Antibody Fv design against the calponin-homology domain of Fimbrin-3

The target was a calponin-homology domain of Fimbrin-3, an actin-binding protein from Arabidopsis thaliana.

Target sequence: DMTDSEIISWANRKVRIMGRKSQIESFKDKSLSSGLFFLDLLWAVEPRVVNWNLVTKGESDDEKRLNATYIVSVARKLGCSVFLLPEDIVEVNQKMILILTASIMYWSL

Starting Fv, heavy and light variable domains: VH: QVQLVESGGGLVQPGGSLRLSCAASGFTFSSFHMSWVRQAPGKGLEWVSAIYDSRGRTYYADSVKGRFTISRDNSKNTLYLQMNSLRAEDTAVYYCARPDEDLDSAFAFGVWGQGTLVTVSS VL: QSALTQPASVSGSPGQSITISCTGTSSDNSDYVSVSWYQQHPGKAPKLMIYGDDNRPSGVSNRFSGSKSGNTASLTISGLQAGDEADYYCSSLSKNTVQKVFGTGTKVEIK

Predicted starting complex, target first:
């Protein structure tokens, strides 16, 4: 029932409210490949599930894959989307990015 | 007229218990994270505890973990702090605090009560 | 470790500018999120002056400004006035413990 724009606005606000500065403009935003926005978002909805010592800078392909793998692990632990692969994040698969973001939103409600 | 009013402070012996209340009015109480912040006489501010929105998740400073319990009753617009096993170093003015609605920050406290004094002394 | 260190006092003359520092005790400032600043007059509850490192809430004079560089946040008060004489606290949130931390506090004195 919510538009893509409304989901993006919710996610950006949630991250900002918790004192983080990352944001996205669309589900195609190439900055998503680093994984850092989703780690900020997961931390914002449930701070206890993110251990920042496990988070990389997300600059190299290896660092991106590590962050993406960690995101998938946390999301599965929370019960968000079971069909998400790390590649969906690194390659910025728009449909899977939408599904992940919406799953986090509904979990947090 | 957004308002927070603390009550329940007083004199208590070490090892005793006390329950603080914070009555909220003028806003949708259930929509806000709430915190307790204390200030010992002549000392700085110390964050004590927070209770998050609808999920009711709680966080505590290390100095009070296991002794203090934060809770809320959204139907009564009231925040509580149950303080057990009180020590002399818990002597302080206790404030309840709320983020400002307009600032989009859960941890920038724009609304404060006047405080209630807790004195722990033999 | 979760401490934000401020100078115990800072003084200035009317009309001058002063700056209050707020430094994390760890060498890695990434453990803290954005910084807020509070003013407190004796016997009063604190008042929020700066949030998100450098933003002013509505109703706060533009004489107050915030900044953050590396491990240090700063509050600058320009055009110092008698009413600015108060205690000032910085505050932030530890990402890993989700514990809010206040700085040690700074007394501003007008001479």
């Amino acid at each position: 029932d919510m538009t893509d724009s409304e989901i993006i606005s919710w996610a950006n606000r949630k991250v900002r409210i918790m004192g983080r500065k990352s944001q996205i403009e669309s589900f195609k935003d190439k900055s998503l490949s680093s994984g850092l926005f989703f780690l900020d978002l997961l931390w914002a909805v449930e701070p206890r599930v993110v251990n920042w010592n496990l988070v990389t800078k997300g600059e190299s392909d290896d660092e991106k894959r590590l962050n993406a793998t960690y995101i998938v692990s946390v999301a599965r632990k929370l019960g968000c989307s079971v069909f998400l692969l790390p590649e969906d994040i690194v390659e910025v698969n728009q449909k899977m990015i939408l599904i992940l973001t919406a799953s986090i939103m509904y979990w947090s409600l | 007229q957004v308002q927070l009013v603390e009550s329940g402070g007083g004199l208590v012996q070490p090892g005793g218990s006390l329950r603080l209340s914070c009555a909220a009015s003028g806003f949708t109480f259930s929509s806000f994270h709430m915190s307790w912040v204390r200030q010992a006489p002549g000392k700085g501010l110390e964050w004590v505890s927070a209770i998050y929105d609808s999920r009711g998740r709680t966080y505590y400073a290390d100095s009070v973990k296991g002794r203090f319990t934060i809770s809320r009753d959204n139907s009564k617009n009231t925040l509580y702090l149950q303080m057990n096993s009180l020590r002399a170093e818990d002597t302080a003015v206790y404030y309840c605090a709320r983020p400002d609605e307009d600032l989009d920050s859960a941890f920038a406290f724009g609304v404060w009560g006047q405080g209630t004094l807790v004195t722990v002394s033999s | 470790q979760s401490a934000l260190t401020q100078p115990a006092s800072v003084s200035g003359s009317p009309g001058q500018s002063i700056t209050i520092s707020c430094t994390g005790t760890s060498s890695d400032n990434s453990d803290y999120v954005s910084v807020s600043w509070y003013q407190q007059h004796p016997g009063k509850a604190p008042k929020l002056m700066i949030y998100g490192d450098d933003n002013r809430p509505s109703g706060v004079s533009n004489r107050f400004s915030g900044s953050k560089s590396g491990n240090t946040a700063s509050l600058t008060i320009s055009g110092l006035q008698a009413g600015d004489e108060a205690d000032y606290y910085c505050s932030s949130l530890s990402k890993n413990t989700v514990q809010k931390v206040f700085g040690t506090g700074t007394k501003v004195e007008i001479k």

The site was made of helices and their adjoining loops. It included a stretch from Arg13 to Lys21, rich in basic residues, a second from Asp40 to Asn53 containing Trp43, Pro47 and Trp52, and the end of the domain around Trp107. Residues were numbered sequentially along each chain, without an antibody numbering scheme. Binder residues are labelled heavy or light below.

All structures and outcomes were computed from models of the interface, and none was measured. Each step was compared with the working design, the best one up to that point.

Step 1. Heavy Ala106Tyr + light Asp53Tyr was predicted to impair binding. Heavy Ala106, in CDR-H3, had made a backbone-to-backbone hydrogen bond with target Ile17, and light Asp53, in CDR-L2, had formed a salt bridge with target Lys21. The variant could not be placed reliably on the target. Crowding near Ile17 and loss of the charge pair were both plausible causes, and neither mutation was kept.

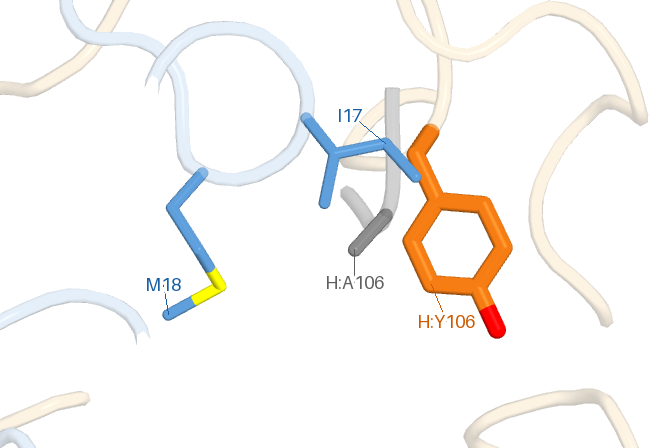
Heavy Ala106Tyr laid onto the earlier design's pose near target Ile17 and Met18, with the old side chain gray, the new one orange and target residues blue. These views use one predicted model apiece and draw its polar contacts as dashes; a bond that most other predictions lack is treated as absent in the text.

Step 2. Light Asp53Asn alone was predicted to be very harmful, and it left the binding pose uncertain. Asparagine is nearly the same size and shape as aspartate but has no charge to pair with target Lys21. A large penalty for so small a change suggested that the negative charge itself mattered. Aspartate stayed.

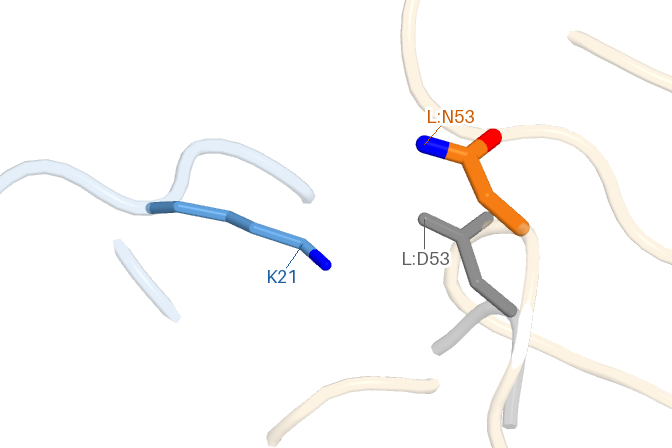
Light Asp53Asn beside target Lys21.

Step 3. With light Leu93Trp, the modelled interface deteriorated sharply. The leucine, in CDR-L3, had rested against target Trp43, a good match of two nonpolar surfaces. No dependable pose emerged with tryptophan, whose large, rigid ring probably did not fit the same space. The mutation was dropped.

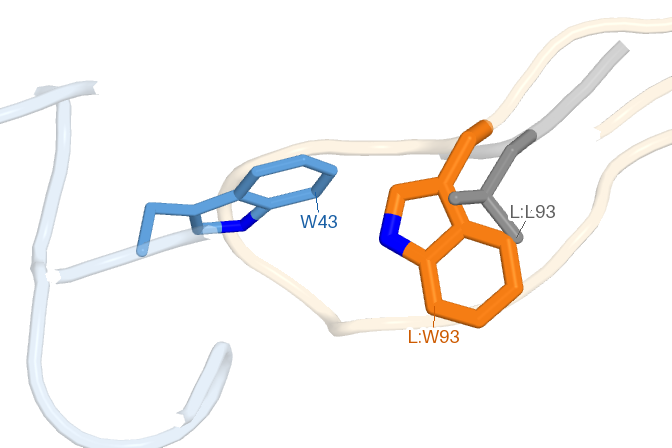
Light Leu93Trp next to target Trp43.

Step 4. Heavy Asp104Leu was predicted to impair binding. From CDR-H3, the aspartate had formed salt bridges with target Arg13 and Arg16 while also lying against Arg16. Leucine offered these arginines neither a countercharge nor a hydrogen bond acceptor, which likely explained why the model no longer settled on a clear pose. The working design was unchanged.

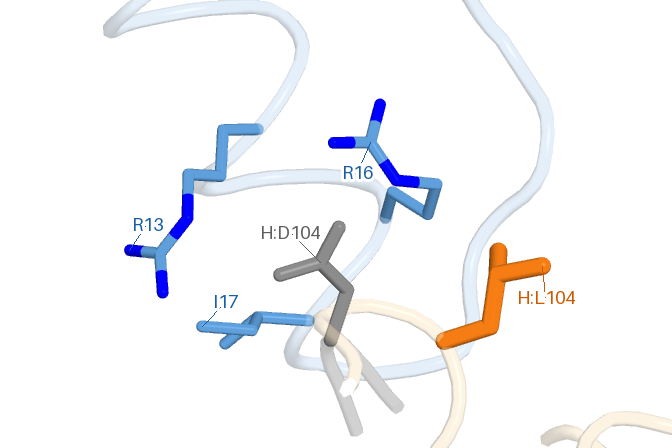
Heavy Asp104Leu laid onto the earlier design's pose, with target Arg13, Arg16 and Ile17.

Step 5. Light Asn96Met was predicted to be harmless, though it brought no gain. The CDR-L3 asparagine had touched target Trp52 and hydrogen-bonded to its backbone. Methionine kept the contact and lost the bond, so either the bond contributed little or the more hydrophobic side chain made up for it. Asparagine was retained.

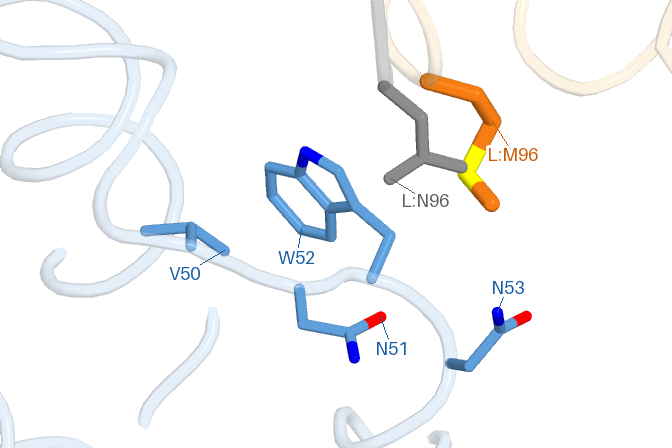
Light Asn96Met with target Val50, Asn51, Trp52 and Asn53.

Step 6. Heavy Ser54Lys + light Val33Thr was predicted to improve binding. Heavy position 54, in CDR-H2, had no consistent target contact before or after. In CDR-L1, light Val33 had lain against target Gly19, and threonine kept that contact while also reaching target Trp43. Threonine has the branched shape of valine with a hydroxyl in place of one methyl, which may have suited a spot between exposed loop backbone and an aromatic ring. The visible change was on the light chain, but neither mutation was tested alone. Both entered the working design.

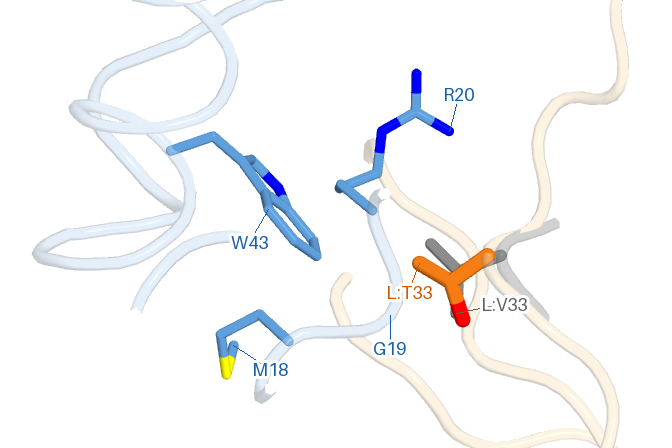
Light Val33Thr among target Met18, Gly19, Arg20 and Trp43.

Step 7. Heavy Ser105Gly + light Val98Ile made the modelled interface deteriorate badly. Heavy Ser105, in CDR-H3, had only grazed target Ile17, while light Val98, in CDR-L3, had sat against target Pro47. The variant's pose was too uncertain for its contacts to explain the loss. Glycine may have loosened the heavy loop, or isoleucine, enlarged but still branched near the backbone, may have fitted awkwardly. Both were discarded.

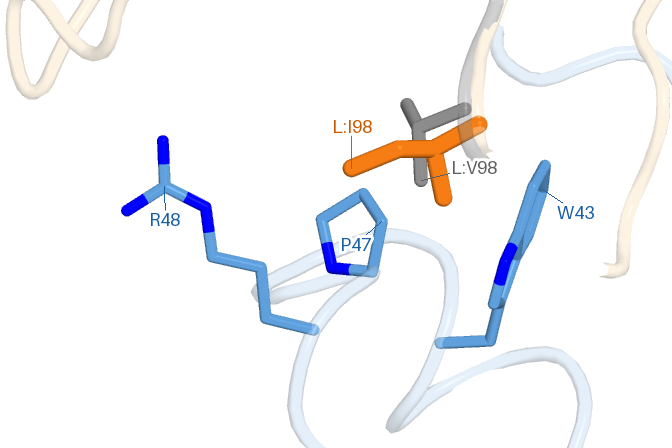
Light Val98Ile near target Trp43, Pro47 and Arg48.

Step 8. Heavy Tyr59Phe + light Lys95Ser was predicted to be harmful. Heavy position 59, in CDR-H2, still lay against target Arg48 without its hydroxyl. Light Lys95, in CDR-L3, had contacted target Arg20, Trp43 and Trp52, at the price of bringing its positive charge close to Arg20. Serine removed that repulsion and hydrogen-bonded to Arg20 instead, keeping both tryptophan contacts and the backbone hydrogen bond to Trp43. Light Asp53 also gained packing against target Lys21. These changes did not account for the decline, which may have reflected the shorter light side chain or the missing tyrosine hydroxyl. The pair was set aside.

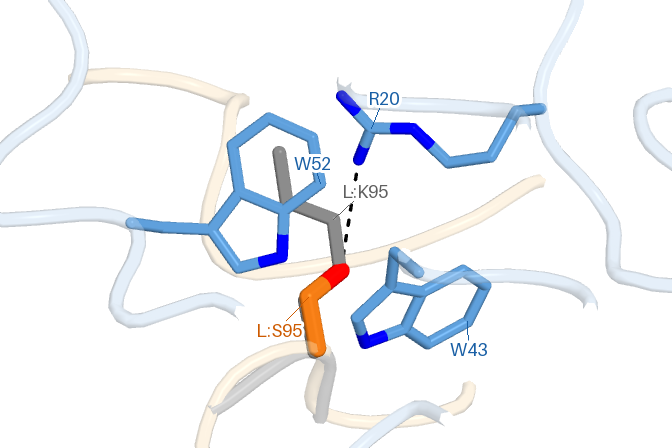
Light Lys95Ser with target Arg20, Trp43 and Trp52.

Step 9. Heavy Phe107Tyr + light Lys95Ile left predicted binding about the same. The CDR-H3 ring stayed on target Met18 and, as tyrosine, also touched target Gly19. Isoleucine preserved the lysine's contacts with target Arg20, Trp43 and Trp52, including the backbone hydrogen bond, without the like-charge pairing. Unless the mutations offset each other, nonpolar bulk seemed to matter more than charge at light position 95. Neither was adopted.

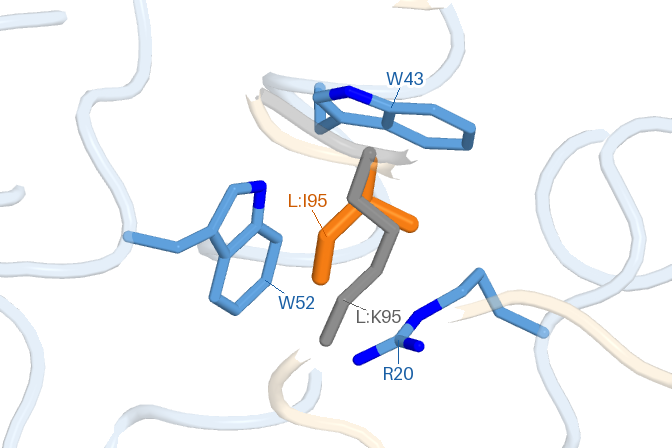
Light Lys95Ile with target Arg20, Trp43 and Trp52.

Step 10. Light Ser34Thr was predicted to be helpful. The CDR-L1 serine had lain against target Gly19 and shared a backbone-to-backbone hydrogen bond with it. Threonine kept both interactions and added contact with target Lys21. Nearby, the backbone of light Tyr32 gained a hydrogen bond to target Arg20, and light Asp53 now packed against Lys21 as well as pairing with its charge. The extra methyl group appeared to fill a small gap and seat the light chain more closely on this target loop. Threonine was carried forward.

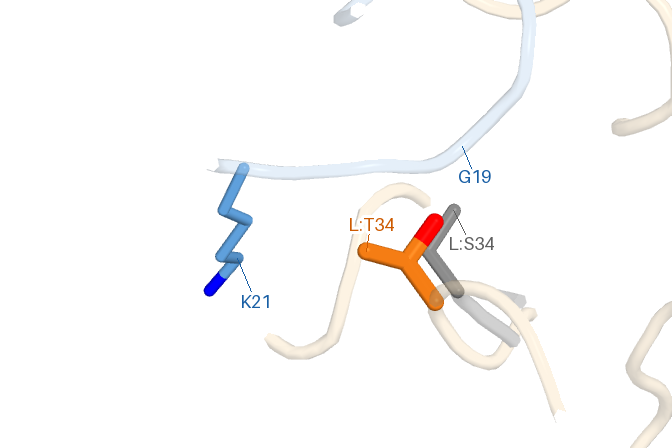
Light Ser34Thr beside target Gly19 and Lys21.

Step 11. Heavy Ser105Val + light Asp53Trp was predicted to impair binding severely. Valine traded the serine's faint touch on target Ile17 for contact with target Gly19. Tryptophan only brushed target Lys21, and the salt bridge there was gone. Farther away, heavy Arg55 lost its hydrogen bond to the backbone of target Trp107, and heavy Asp104 lost its salt bridge to target Arg13. Step 2 made the missing charge at light position 53 the likelier cause, although valine could have contributed. The working design stood.

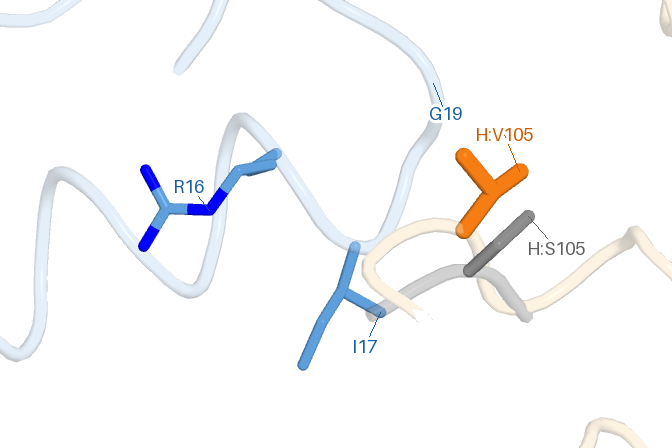
Heavy Ser105Val near target Arg16, Ile17 and Gly19.

Step 12. The modelled interface improved with light Val98Met. Where valine had reached only target Pro47, methionine lay against both Pro47 and target Trp43. Heavy Arg57, in CDR-H2, also gained contact with target Arg48. A longer, unbranched and flexible side chain could presumably bend onto the tryptophan ring in a way that valine, and perhaps the isoleucine of step 7, could not. Methionine joined the working design.

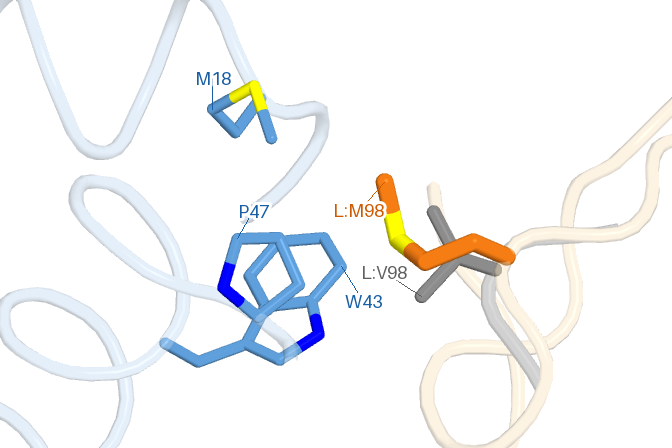
Light Val98Met with target Met18, Trp43 and Pro47.

Step 13. Heavy Ser105Glu + light Asp54Ser was predicted to be neutral. Glutamate touched target Gly19 instead of skimming Ile17, but formed no salt bridge with the target's arginines. Light Asp54, in CDR-L2, had made only marginal contact with target Lys21, and serine made none that persisted. This suggested that an acid merely near a basic patch counted for little, unlike the directly paired light Asp53. The mutations were not kept.

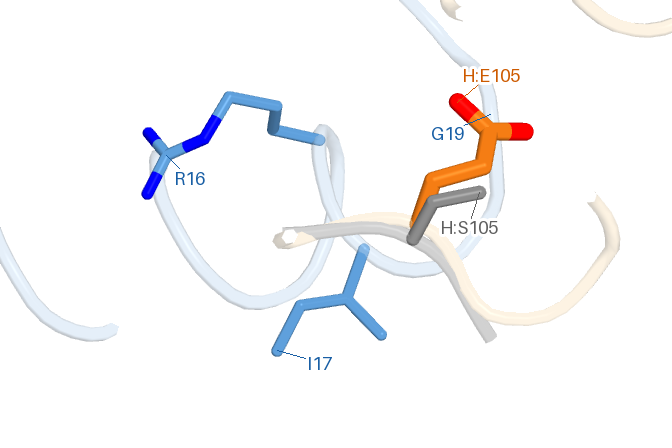
Heavy Ser105Glu near target Arg16, Ile17 and Gly19.

Step 14. Heavy Asp104Glu made no appreciable difference to predicted binding. Glutamate maintained the salt bridges to target Arg13 and Arg16, though it no longer packed against Arg16. Taken with the leucine of step 4, this implied that the position needed a negative charge and tolerated some variation in length. Aspartate remained.

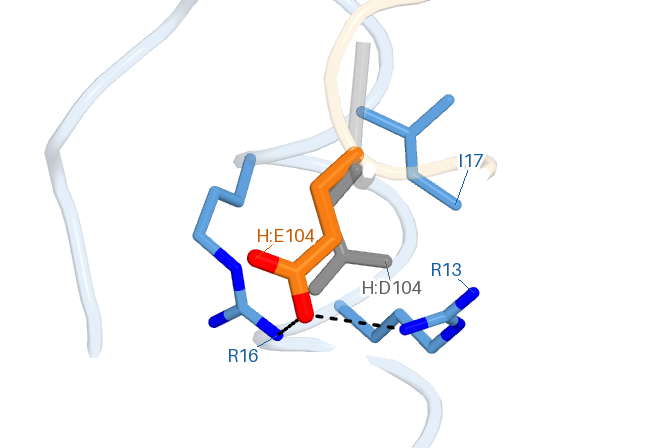
Heavy Asp104Glu with target Arg13, Arg16 and Ile17.

The best design overall came from step 12 and carried heavy Ser54Lys + light Val33Thr + light Ser34Thr + light Val98Met. It was predicted to bind far better than the starting Fv, and its interface was modelled with confidence.

Final sequence: VH: QVQLVESGGGLVQPGGSLRLSCAASGFTFSSFHMSWVRQAPGKGLEWVSAIYDKRGRTYYADSVKGRFTISRDNSKNTLYLQMNSLRAEDTAVYYCARPDEDLDSAFAFGVWGQGTLVTVSS VL: QSALTQPASVSGSPGQSITISCTGTSSDNSDYTTVSWYQQHPGKAPKLMIYGDDNRPSGVSNRFSGSKSGNTASLTISGLQAGDEADYYCSSLSKNTMQKVFGTGTKVEIK

In this final model, heavy Lys54 hydrogen-bonded to the backbone of target Ser108 and Leu109, contacts not seen consistently when it was introduced. Heavy Tyr59 hydrogen-bonded to target Arg48, and heavy Arg55 lay against target Trp107 without its earlier hydrogen bond.

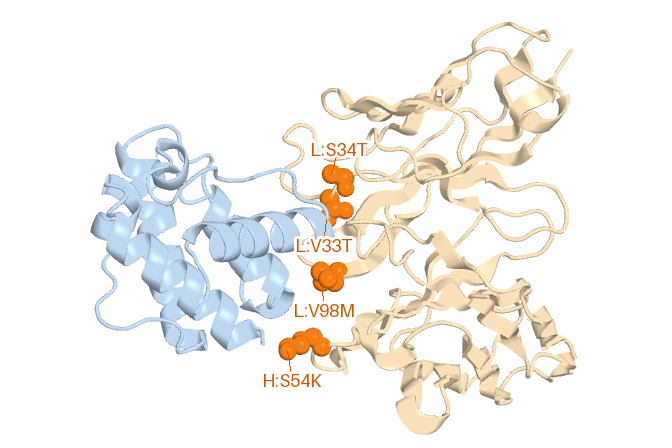
The whole final complex, with the target pale blue, the binder pale orange and side chains that differ from the start shown as orange spheres.

For this target, the predictions favored acids paired directly with its basic residues: aspartate at light 53 for Lys21, and aspartate or glutamate at heavy 104 for Arg13 and Arg16. Along the target's Gly19 loop they favored small side chains, with threonine at light 34 and, less certainly, at light 33. The nonpolar surface of target Trp43 and Pro47 was best served by leucine at light 93 and methionine at light 98, while light 95 accepted lysine or isoleucine and light 96 asparagine or methionine. An aromatic ring at heavy 107 covered target Met18, and heavy CDR-H2 held the far edge, including a salt bridge from Arg57 to target Glu46 that was never varied. The changes to avoid were neutralizing either paired acid and forcing a large ring into light 93. The predicted gains came from modest changes that extended contact while leaving the salt bridges and backbone pairing with the target's Ile17 and Gly19 in place.